Designing a nanobody against an SRPBCC domain protein

How can one binder suit a surface where oily side chains lie among acids and bases? Covering nonpolar groups releases ordered water, but burying a charge is costly unless it finds a partner. The ligand-binding SRPBCC domain-containing protein from Verrucomicrobiota poses this problem across a site made mostly of helix and strands.

Target sequence: MATRTHILERTTHVPRPLAEVFPFFANARNLERITPPGMGFRIASAHPLDMKRNLMIDYQLRIAGIPLRWRSQIAEWDPPHSFTDVQVTGPYAEWVHRHEFHAEGEHTIMCDVVRYSLPFGVLGNLALPFVKRQLRDIFDYRELAIRCLFSQPTPSQ

Starting nanobody (VHH): QVQLVESGGGLVQAGGSLRLSCAASGSISDDNFMGWYRQAPGKERELVAAITYGGITAYADSVKGRFTISRDNAKNTVYLQMNSLKPEDTAVYYCNFEKSTGGSRYSERDAYWGKGTPVTVSS

Computed backbone of the complex, before any changes:
Amino acid sequence: MATRTHILERTTHVPRPLAEVFPFFANARNLERITPPGMGFRIASAHPLDMKRNLMIDYQLRIAGIPLRWRSQIAEWDPPHSFTDVQVTGPYAEWVHRHEFHAEGEHTIMCDVVRYSLPFGVLGNLALPFVKRQLRDIFDYRELAIRCLFSQPTPSQ
Amino acid sequence: QVQLVESGGGLVQAGGSLRLSCAASGSISDDNFMGWYRQAPGKERELVAAITYGGITAYADSVKGRFTISRDNAKNTVYLQMNSLKPEDTAVYYCNFEKSTGGSRYSERDAYWGKGTPVTVSS
Repeated sequence: MATRTHILERTTHVPRPLAEVFPFFANARNLERITPPGMGFRIASAHPLDMKRNLMIDYQLRIAGIPLRWRSQIAEWDPPHSFTDVQVTGPYAEWVHRHEFHAEGEHTIMCDVVRYSLPFGVLGNLALPFVKRQLRDIFDYRELAIRCLFSQPTPSQ
Repeated sequence: QVQLVESGGGLVQAGGSLRLSCAASGSISDDNFMGWYRQAPGKERELVAAITYGGITAYADSVKGRFTISRDNAKNTVYLQMNSLKPEDTAVYYCNFEKSTGGSRYSERDAYWGKGTPVTVSS
């Protein structure tokens, strides 16, 4: 039976100009700052990471207390407008995460679009409610953390 | 239409504690964020803490470990427990309520603000 694909979409309004917002995401180590602390998320790659197409990034994290490793590849890199990371090795059968950034005056509209599927076919679908809850919590935290980091207004009136 | 009423501000000595409250009324949906911003004189307004309806919290680095946000969904009320207060915490604190629209590419949030409650921390 074919594995079912799911979509998660999020829009975050960031009250800072695109020129300030995109560089935060261009530094892969900042992902640690916007991931829930309980996941123990860490970049495992020892070398400096220059964001570019085909870059491989290794992570360590916990899901429900279980440690695991994740490898991502930057499949698309179009600064300051968008980039896409895909899972190479990890807990999903498919994971494609598109990041879009749209300037709106002195603000930035940030859009996350995640296409994912679970391994193990029909058995994977039994875990779907748990996975959806976990992803909701991760992206809720991400949105709030971004707002905390960028909550300072610009000098404009 | 949502109205927000803050309370709990005041004057306190450094090292002291205050508890802010904000009650929301009107057209309340279950899918909302509530939070606290602050603005000191001559400074930019900054997000202090926020909490989702489901209890996911986030904090500014300057207040982590000292401030705790919580909410009572039955009363549509958010609280900010402020411990180990410092003079740099002096500001007007504003309650914020926003409806989360999750899953929308270009969604706008309906944002509502309280009138603010002043907090002064003396040295």

Numbering runs sequentially along each chain and follows no antibody scheme. All structures and binding outcomes here are predictions from modeling, with nothing measured.

On the target's helix, Tyr141 and Leu144 sit among Asp140, Glu143 and Arg147, while its strands present Thr11, Glu100 and His102. The nanobody's CDR1 and CDR2 loops meet the helix, and CDR3 reaches both regions. Each candidate is made from and compared with the working design, the best so far, which is initially the starting nanobody.

1. What follows from placing two aromatic rings in CDR2 with T52Y and I56F? Prediction: Computed binding goes down sharply. Binder Thr52 originally rests against target Leu144, and binder Ile56 against target Asp137, Asp140 and Tyr141. The candidate cannot be placed reliably on the target, so crowding by the rings is only a possible explanation.

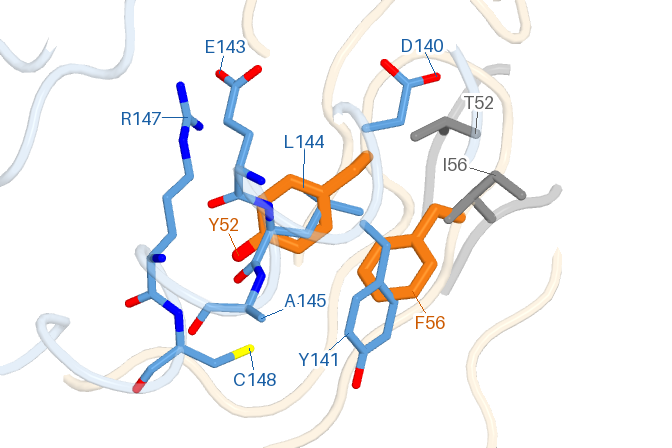
T52Y and I56F laid onto the earlier pose, with old side chains gray, new ones orange and target residues, including Tyr141 and Leu144, blue. Throughout, dashed lines are the polar contacts of just the one model drawn; some don't hold up in repeat predictions, and the text doesn't count them.

2. How do T52V and T57I in CDR2 fare alongside S104E in CDR3? Prediction: The candidate is predicted to bind far more weakly. No dependable bound arrangement emerges. Before mutation, binder Thr57 and Ser104 only graze the target. Valine resembles threonine in shape, so the hydroxyl of binder Thr52 may matter, although either accompanying mutation could be responsible.

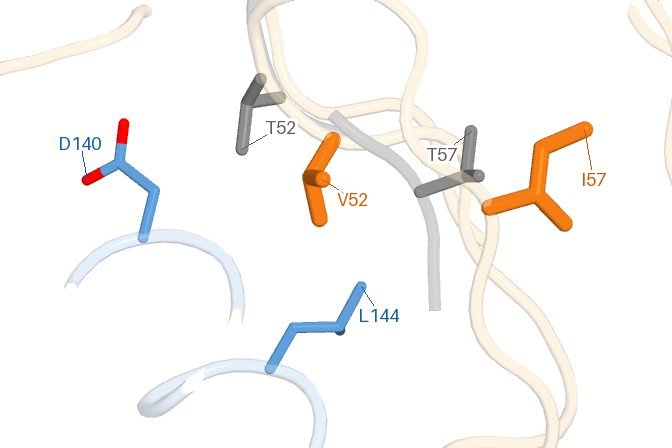
T52V and T57I with target Asp140 and Leu144.

3. What happens with F33S in CDR1 and E108Q in CDR3? Prediction: Computed binding goes down. Glutamine removes the charge that binder Glu108 holds near target Glu104, which should ease repulsion. Serine, however, removes the ring that binder Phe33 lays over target Glu143 and Leu144. That loss may dominate, but the new placement is uncertain.

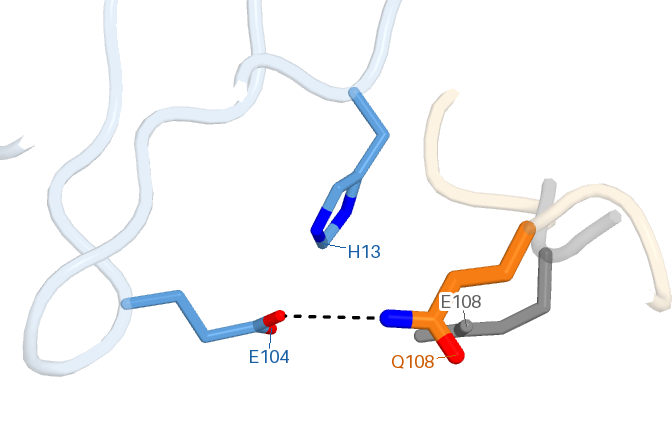
E108Q with target His13 and Glu104.

4. What comes of pairing I56V in CDR2 with S107Y in CDR3? Prediction: Computed binding goes up, and this becomes the working design. Binder Val56 keeps isoleucine's contacts with target Asp137, Asp140 and Tyr141, suggesting that the smaller branched side chain suffices. Binder Tyr107, like the serine before it, merely brushes target Thr11, and binder Tyr106 loses contact with target Ile109. These contacts do not explain the gain.

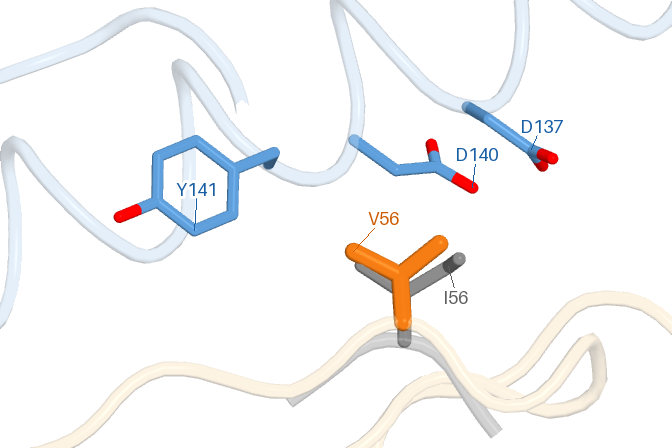
I56V with target Asp137, Asp140 and Tyr141.

5. How does the interface respond to A50H in CDR2 and Y106R in CDR3? Prediction: The pair is computed to be strongly unfavorable. Binder His50 still meets target Leu144, but binder Arg106 only skims target Thr11, where tyrosine sits snugly. The backbone hydrogen bond between framework Leu47 and target Ser151 also disappears, perhaps because histidine needs more room than alanine.

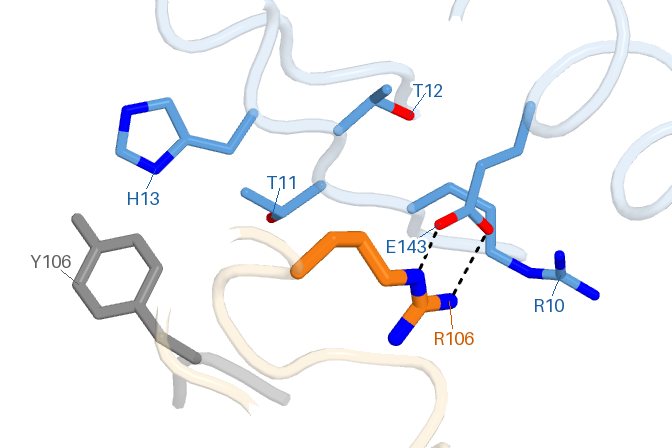
Y106R near target Arg10, Thr11 and His13, with the old binder laid onto the new pose.

6. What if F33S is combined with I51R in CDR2 and S104L in CDR3? Prediction: Expected affinity is much lower. None of the new side chains holds a lasting contact. Binder Ile51 and Ser104 are marginal to begin with, so the clearest loss is the phenylalanine's cover of target Glu143 and Leu144. Arginine might also disturb the nanobody's own packing.

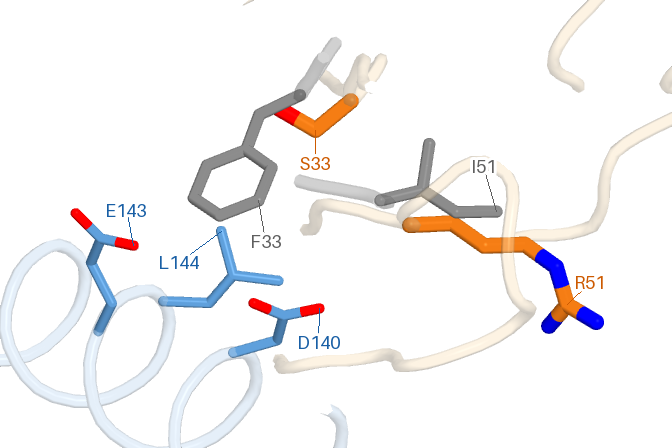
F33S and I51R with target Asp140, Glu143 and Leu144.

7. What do the small polar residues of A50S, Y106N and Y107N bring? Prediction: This candidate is predicted to bind more weakly. Binder Ser50 stays against target Leu144. In CDR3, Asn106 gives up tyrosine's contact with target Thr11 and just reaches target Glu9, while Asn107 settles against target Arg10. The new contact may not repay the loss of aromatic surface.

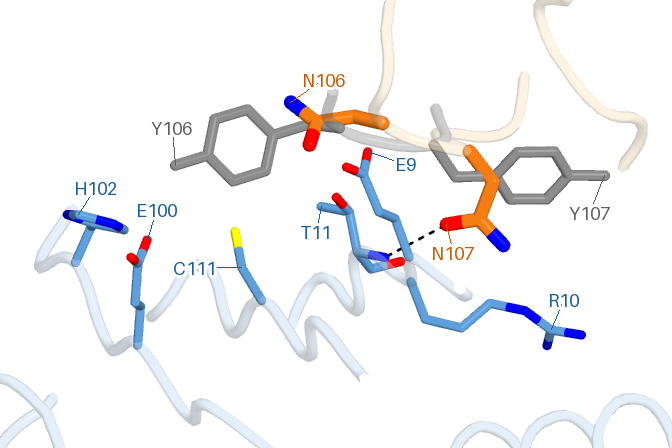
Y106N and Y107N with target Glu9, Arg10 and Thr11.

8. What is the effect of exchanging acids for aromatics through D31Y in CDR1 and E98W in CDR3? Prediction: Computed binding goes down steeply. Binder Asp31 has only a glancing contact with target Arg136, whereas binder Glu98 forms a salt bridge with target Arg147. Tryptophan cannot keep that bridge and may be too bulky, but without a trustworthy model of the complex the cause stays open.

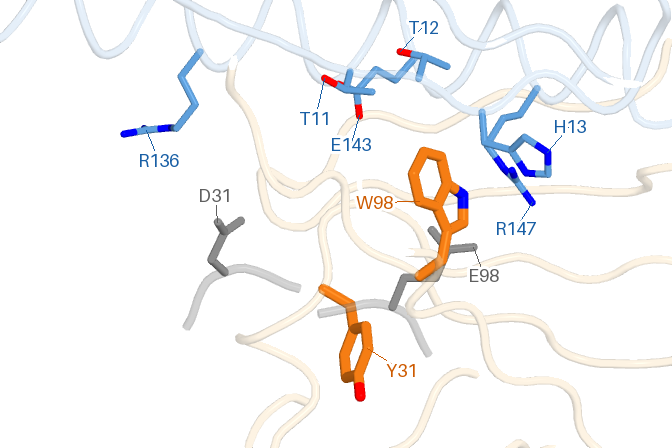
D31Y and E98W with target Arg136, Glu143 and Arg147.

9. How does the aliphatic set F33L, R105I and R109I perform? Prediction: Modeled affinity is lower. The isoleucines erase CDR3's salt bridges from binder Arg105 to target Glu100 and from binder Arg109 to target Glu143. Binder Ile105 lies against target Thr11 instead, and binder Ile109 finds no regular partner. Binder Leu33 keeps target Leu144 but loses Glu143, and the nanobody shifts. Together these losses seem to outweigh any relief from removing a positive charge near target Arg10 and Arg147.

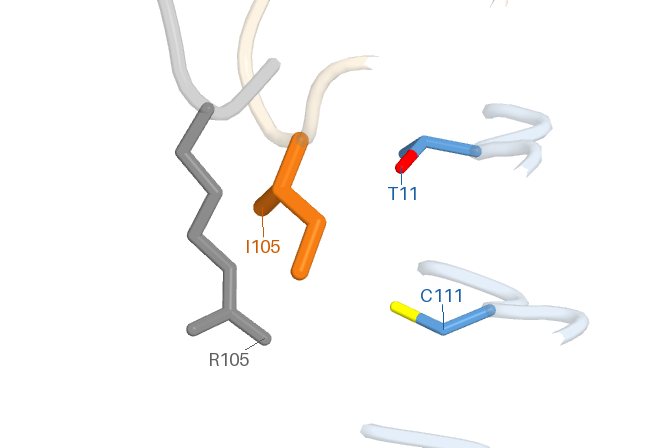
R105I near target Thr11 and Cys111, with the old binder laid onto the new pose.

10. What results from shortening two side chains with Y59V in CDR2 and E98D in CDR3? Prediction: The change is computed to be unfavorable. Binder Val59 brushes target Cys148 as tyrosine does, and binder Asp98 preserves the salt bridge to target Arg147. With the same partners before and after, the decline has no evident cause.

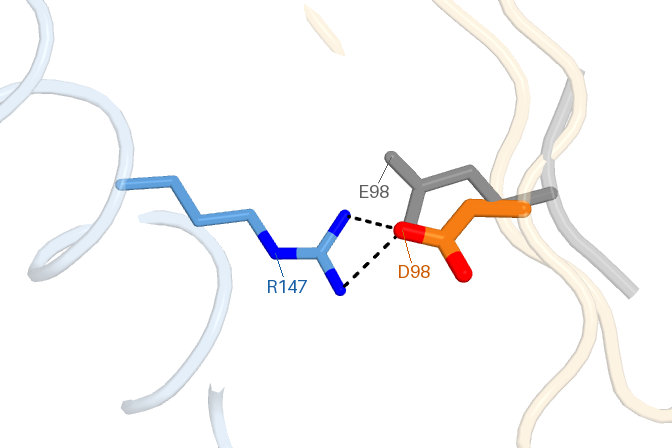
E98D with target Arg147.

11. Where do two threonines, F33T and Y107T, leave the design? Prediction: It is predicted to bind more weakly. Binder Thr33 loses target Glu143 and scarcely reaches Leu144, while binder Thr107 loses a faint contact with target Thr11. Binder Tyr37 gains a hydrogen bond to target Arg147, apparently too little to offset the thinner packing on the helix.

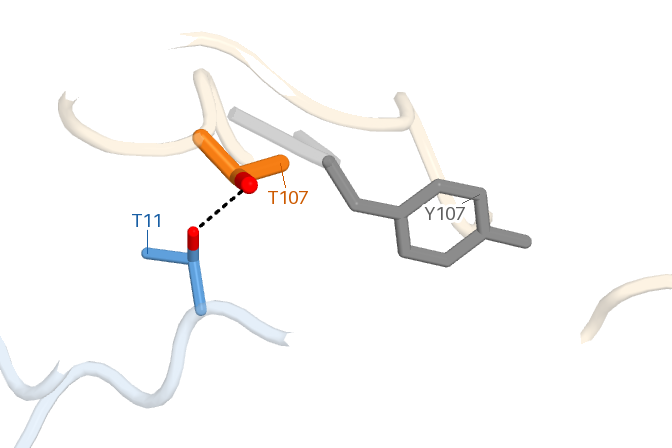
Y107T near target Thr11, with the old binder laid onto the new pose.

12. What happens when T52W and A58Y in CDR2 join S104H in CDR3? Prediction: Computed affinity is far lower. In the working design, binder Thr52 lies against target Asp140 and Leu144, binder Ala58 also meets that leucine, and binder Ser104 grazes target Glu9. The candidate has no convincing docked position, possibly because the large rings cannot both fit against the helix.

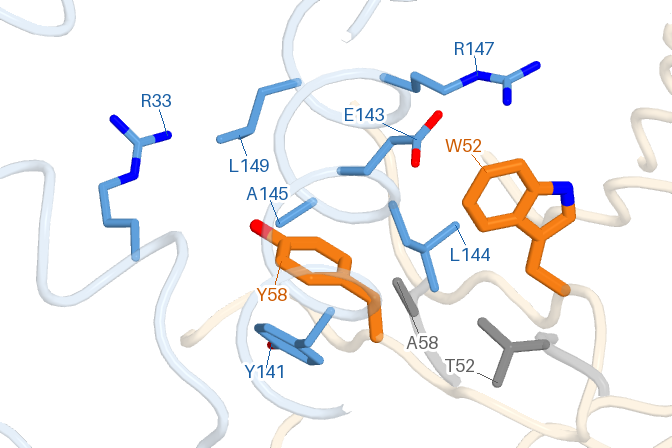
T52W and A58Y with target Tyr141, Leu144 and Ala145.

13. What follows from A58V in CDR2 with E98L and E108P in CDR3? Prediction: Computed binding goes up greatly, and this becomes the working design. Binder Val58 extends alanine's contact with target Leu144 to Tyr141 and Ala145. Binder Leu98 trades the salt bridge for packing against target Arg147, whose side chain has a nonpolar stem. Binder Pro108 rests on target Thr11 and His13, where glutamate has no stable contact, and may stiffen the loop. Broader packing plausibly explains the gain, though no single mutation can be credited.

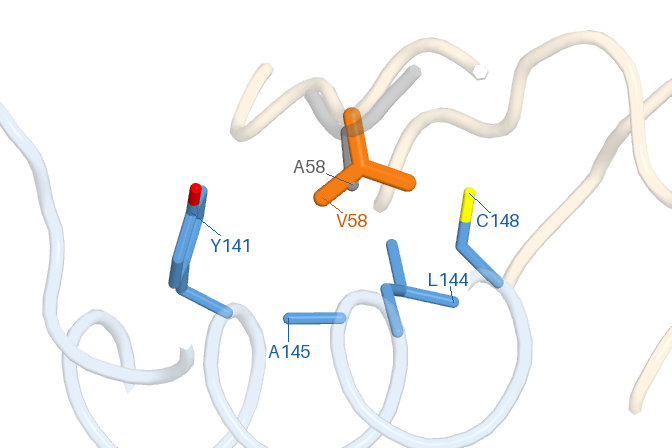
A58V with target Tyr141, Leu144, Ala145 and Cys148.

14. How do T52I in CDR2 and R105Q in CDR3 affect binding? Prediction: They are computed to be highly unfavorable. Isoleucine enlarges the side chain facing target Asp140 and Leu144 and removes its hydroxyl. Glutamine forfeits the salt bridge to target Glu100, though it also removes a like charge near target Arg98. The complex is too uncertain to show which change matters.

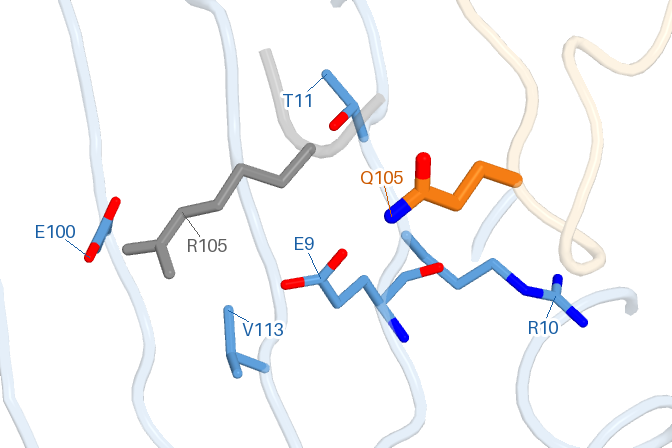
R105Q laid onto the earlier pose, with target Glu9, Thr11 and Glu100.

15. What do F33D, V58Y and R109K, one in each CDR, do together? Prediction: Computed binding goes down. Binder Asp33 forms a salt bridge with target Arg147, binder Tyr58 additionally reaches target Cys148 and Leu149, and binder Val56 gains target Asp140. Yet the nanobody moves, the phenylalanine packing is gone, and binder Lys109 does not keep the bridge to target Glu143. Binder Glu44 also loses its salt bridge to target Arg16, Leu47 its hydrogen bond to target Ser151, and Thr52 its contact with target Asp140. Local gains appear to come at the expense of the overall fit.

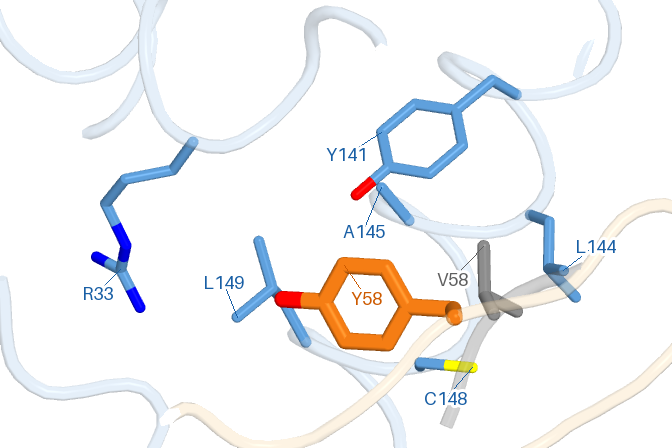
V58Y with target Tyr141, Leu144, Cys148 and Leu149.

The best design overall is candidate 13, which carries I56V, A58V, E98L, S107Y and E108P. Its interface is modeled with confidence, and it is predicted to bind far more tightly than the starting nanobody.

Final sequence: QVQLVESGGGLVQAGGSLRLSCAASGSISDDNFMGWYRQAPGKERELVAAITYGGVTVYADSVKGRFTISRDNAKNTVYLQMNSLKPEDTAVYYCNFLKSTGGSRYYPRDAYWGKGTPVTVSS

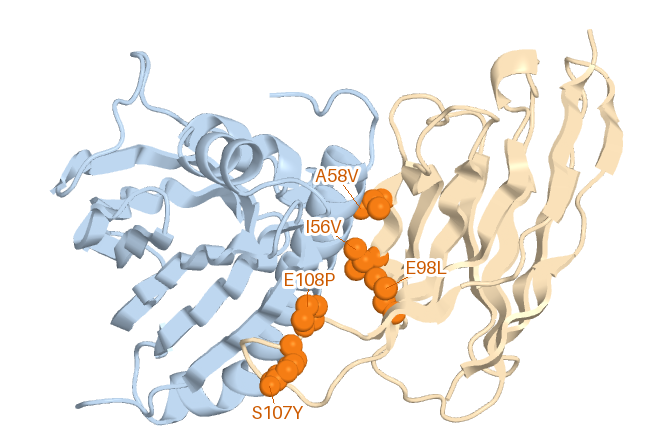
The final complex, with the target pale blue, the binder pale orange and side chains that differ from the start as orange spheres.

The predictions favor a close, mostly nonpolar fit around target Leu144. On the binder, this means aromatic Phe33, small Ala50 and Thr52, and compact valines at positions 56 and 58. In CDR3, they favor Leu98 against target Arg147 and Pro108 against target Thr11 and His13, with Arg105 and Arg109 kept to pair with target Glu100 and Glu143. In the final model, binder Tyr106 hydrogen bonds to target Glu100 and lies against His102 and Cys111. Framework Glu44 and Leu47, never mutated, add a salt bridge and backbone hydrogen bonds.

The predictions disfavor candidates that replace binder Phe33, Ala50, Thr52, Tyr106 or either CDR3 arginine, or that put large rings at positions 56, 58 or 98. Because every candidate combines mutations, these preferences are inferences: the target appears to suit modest additions of nonpolar surface that leave the nanobody's seating undisturbed.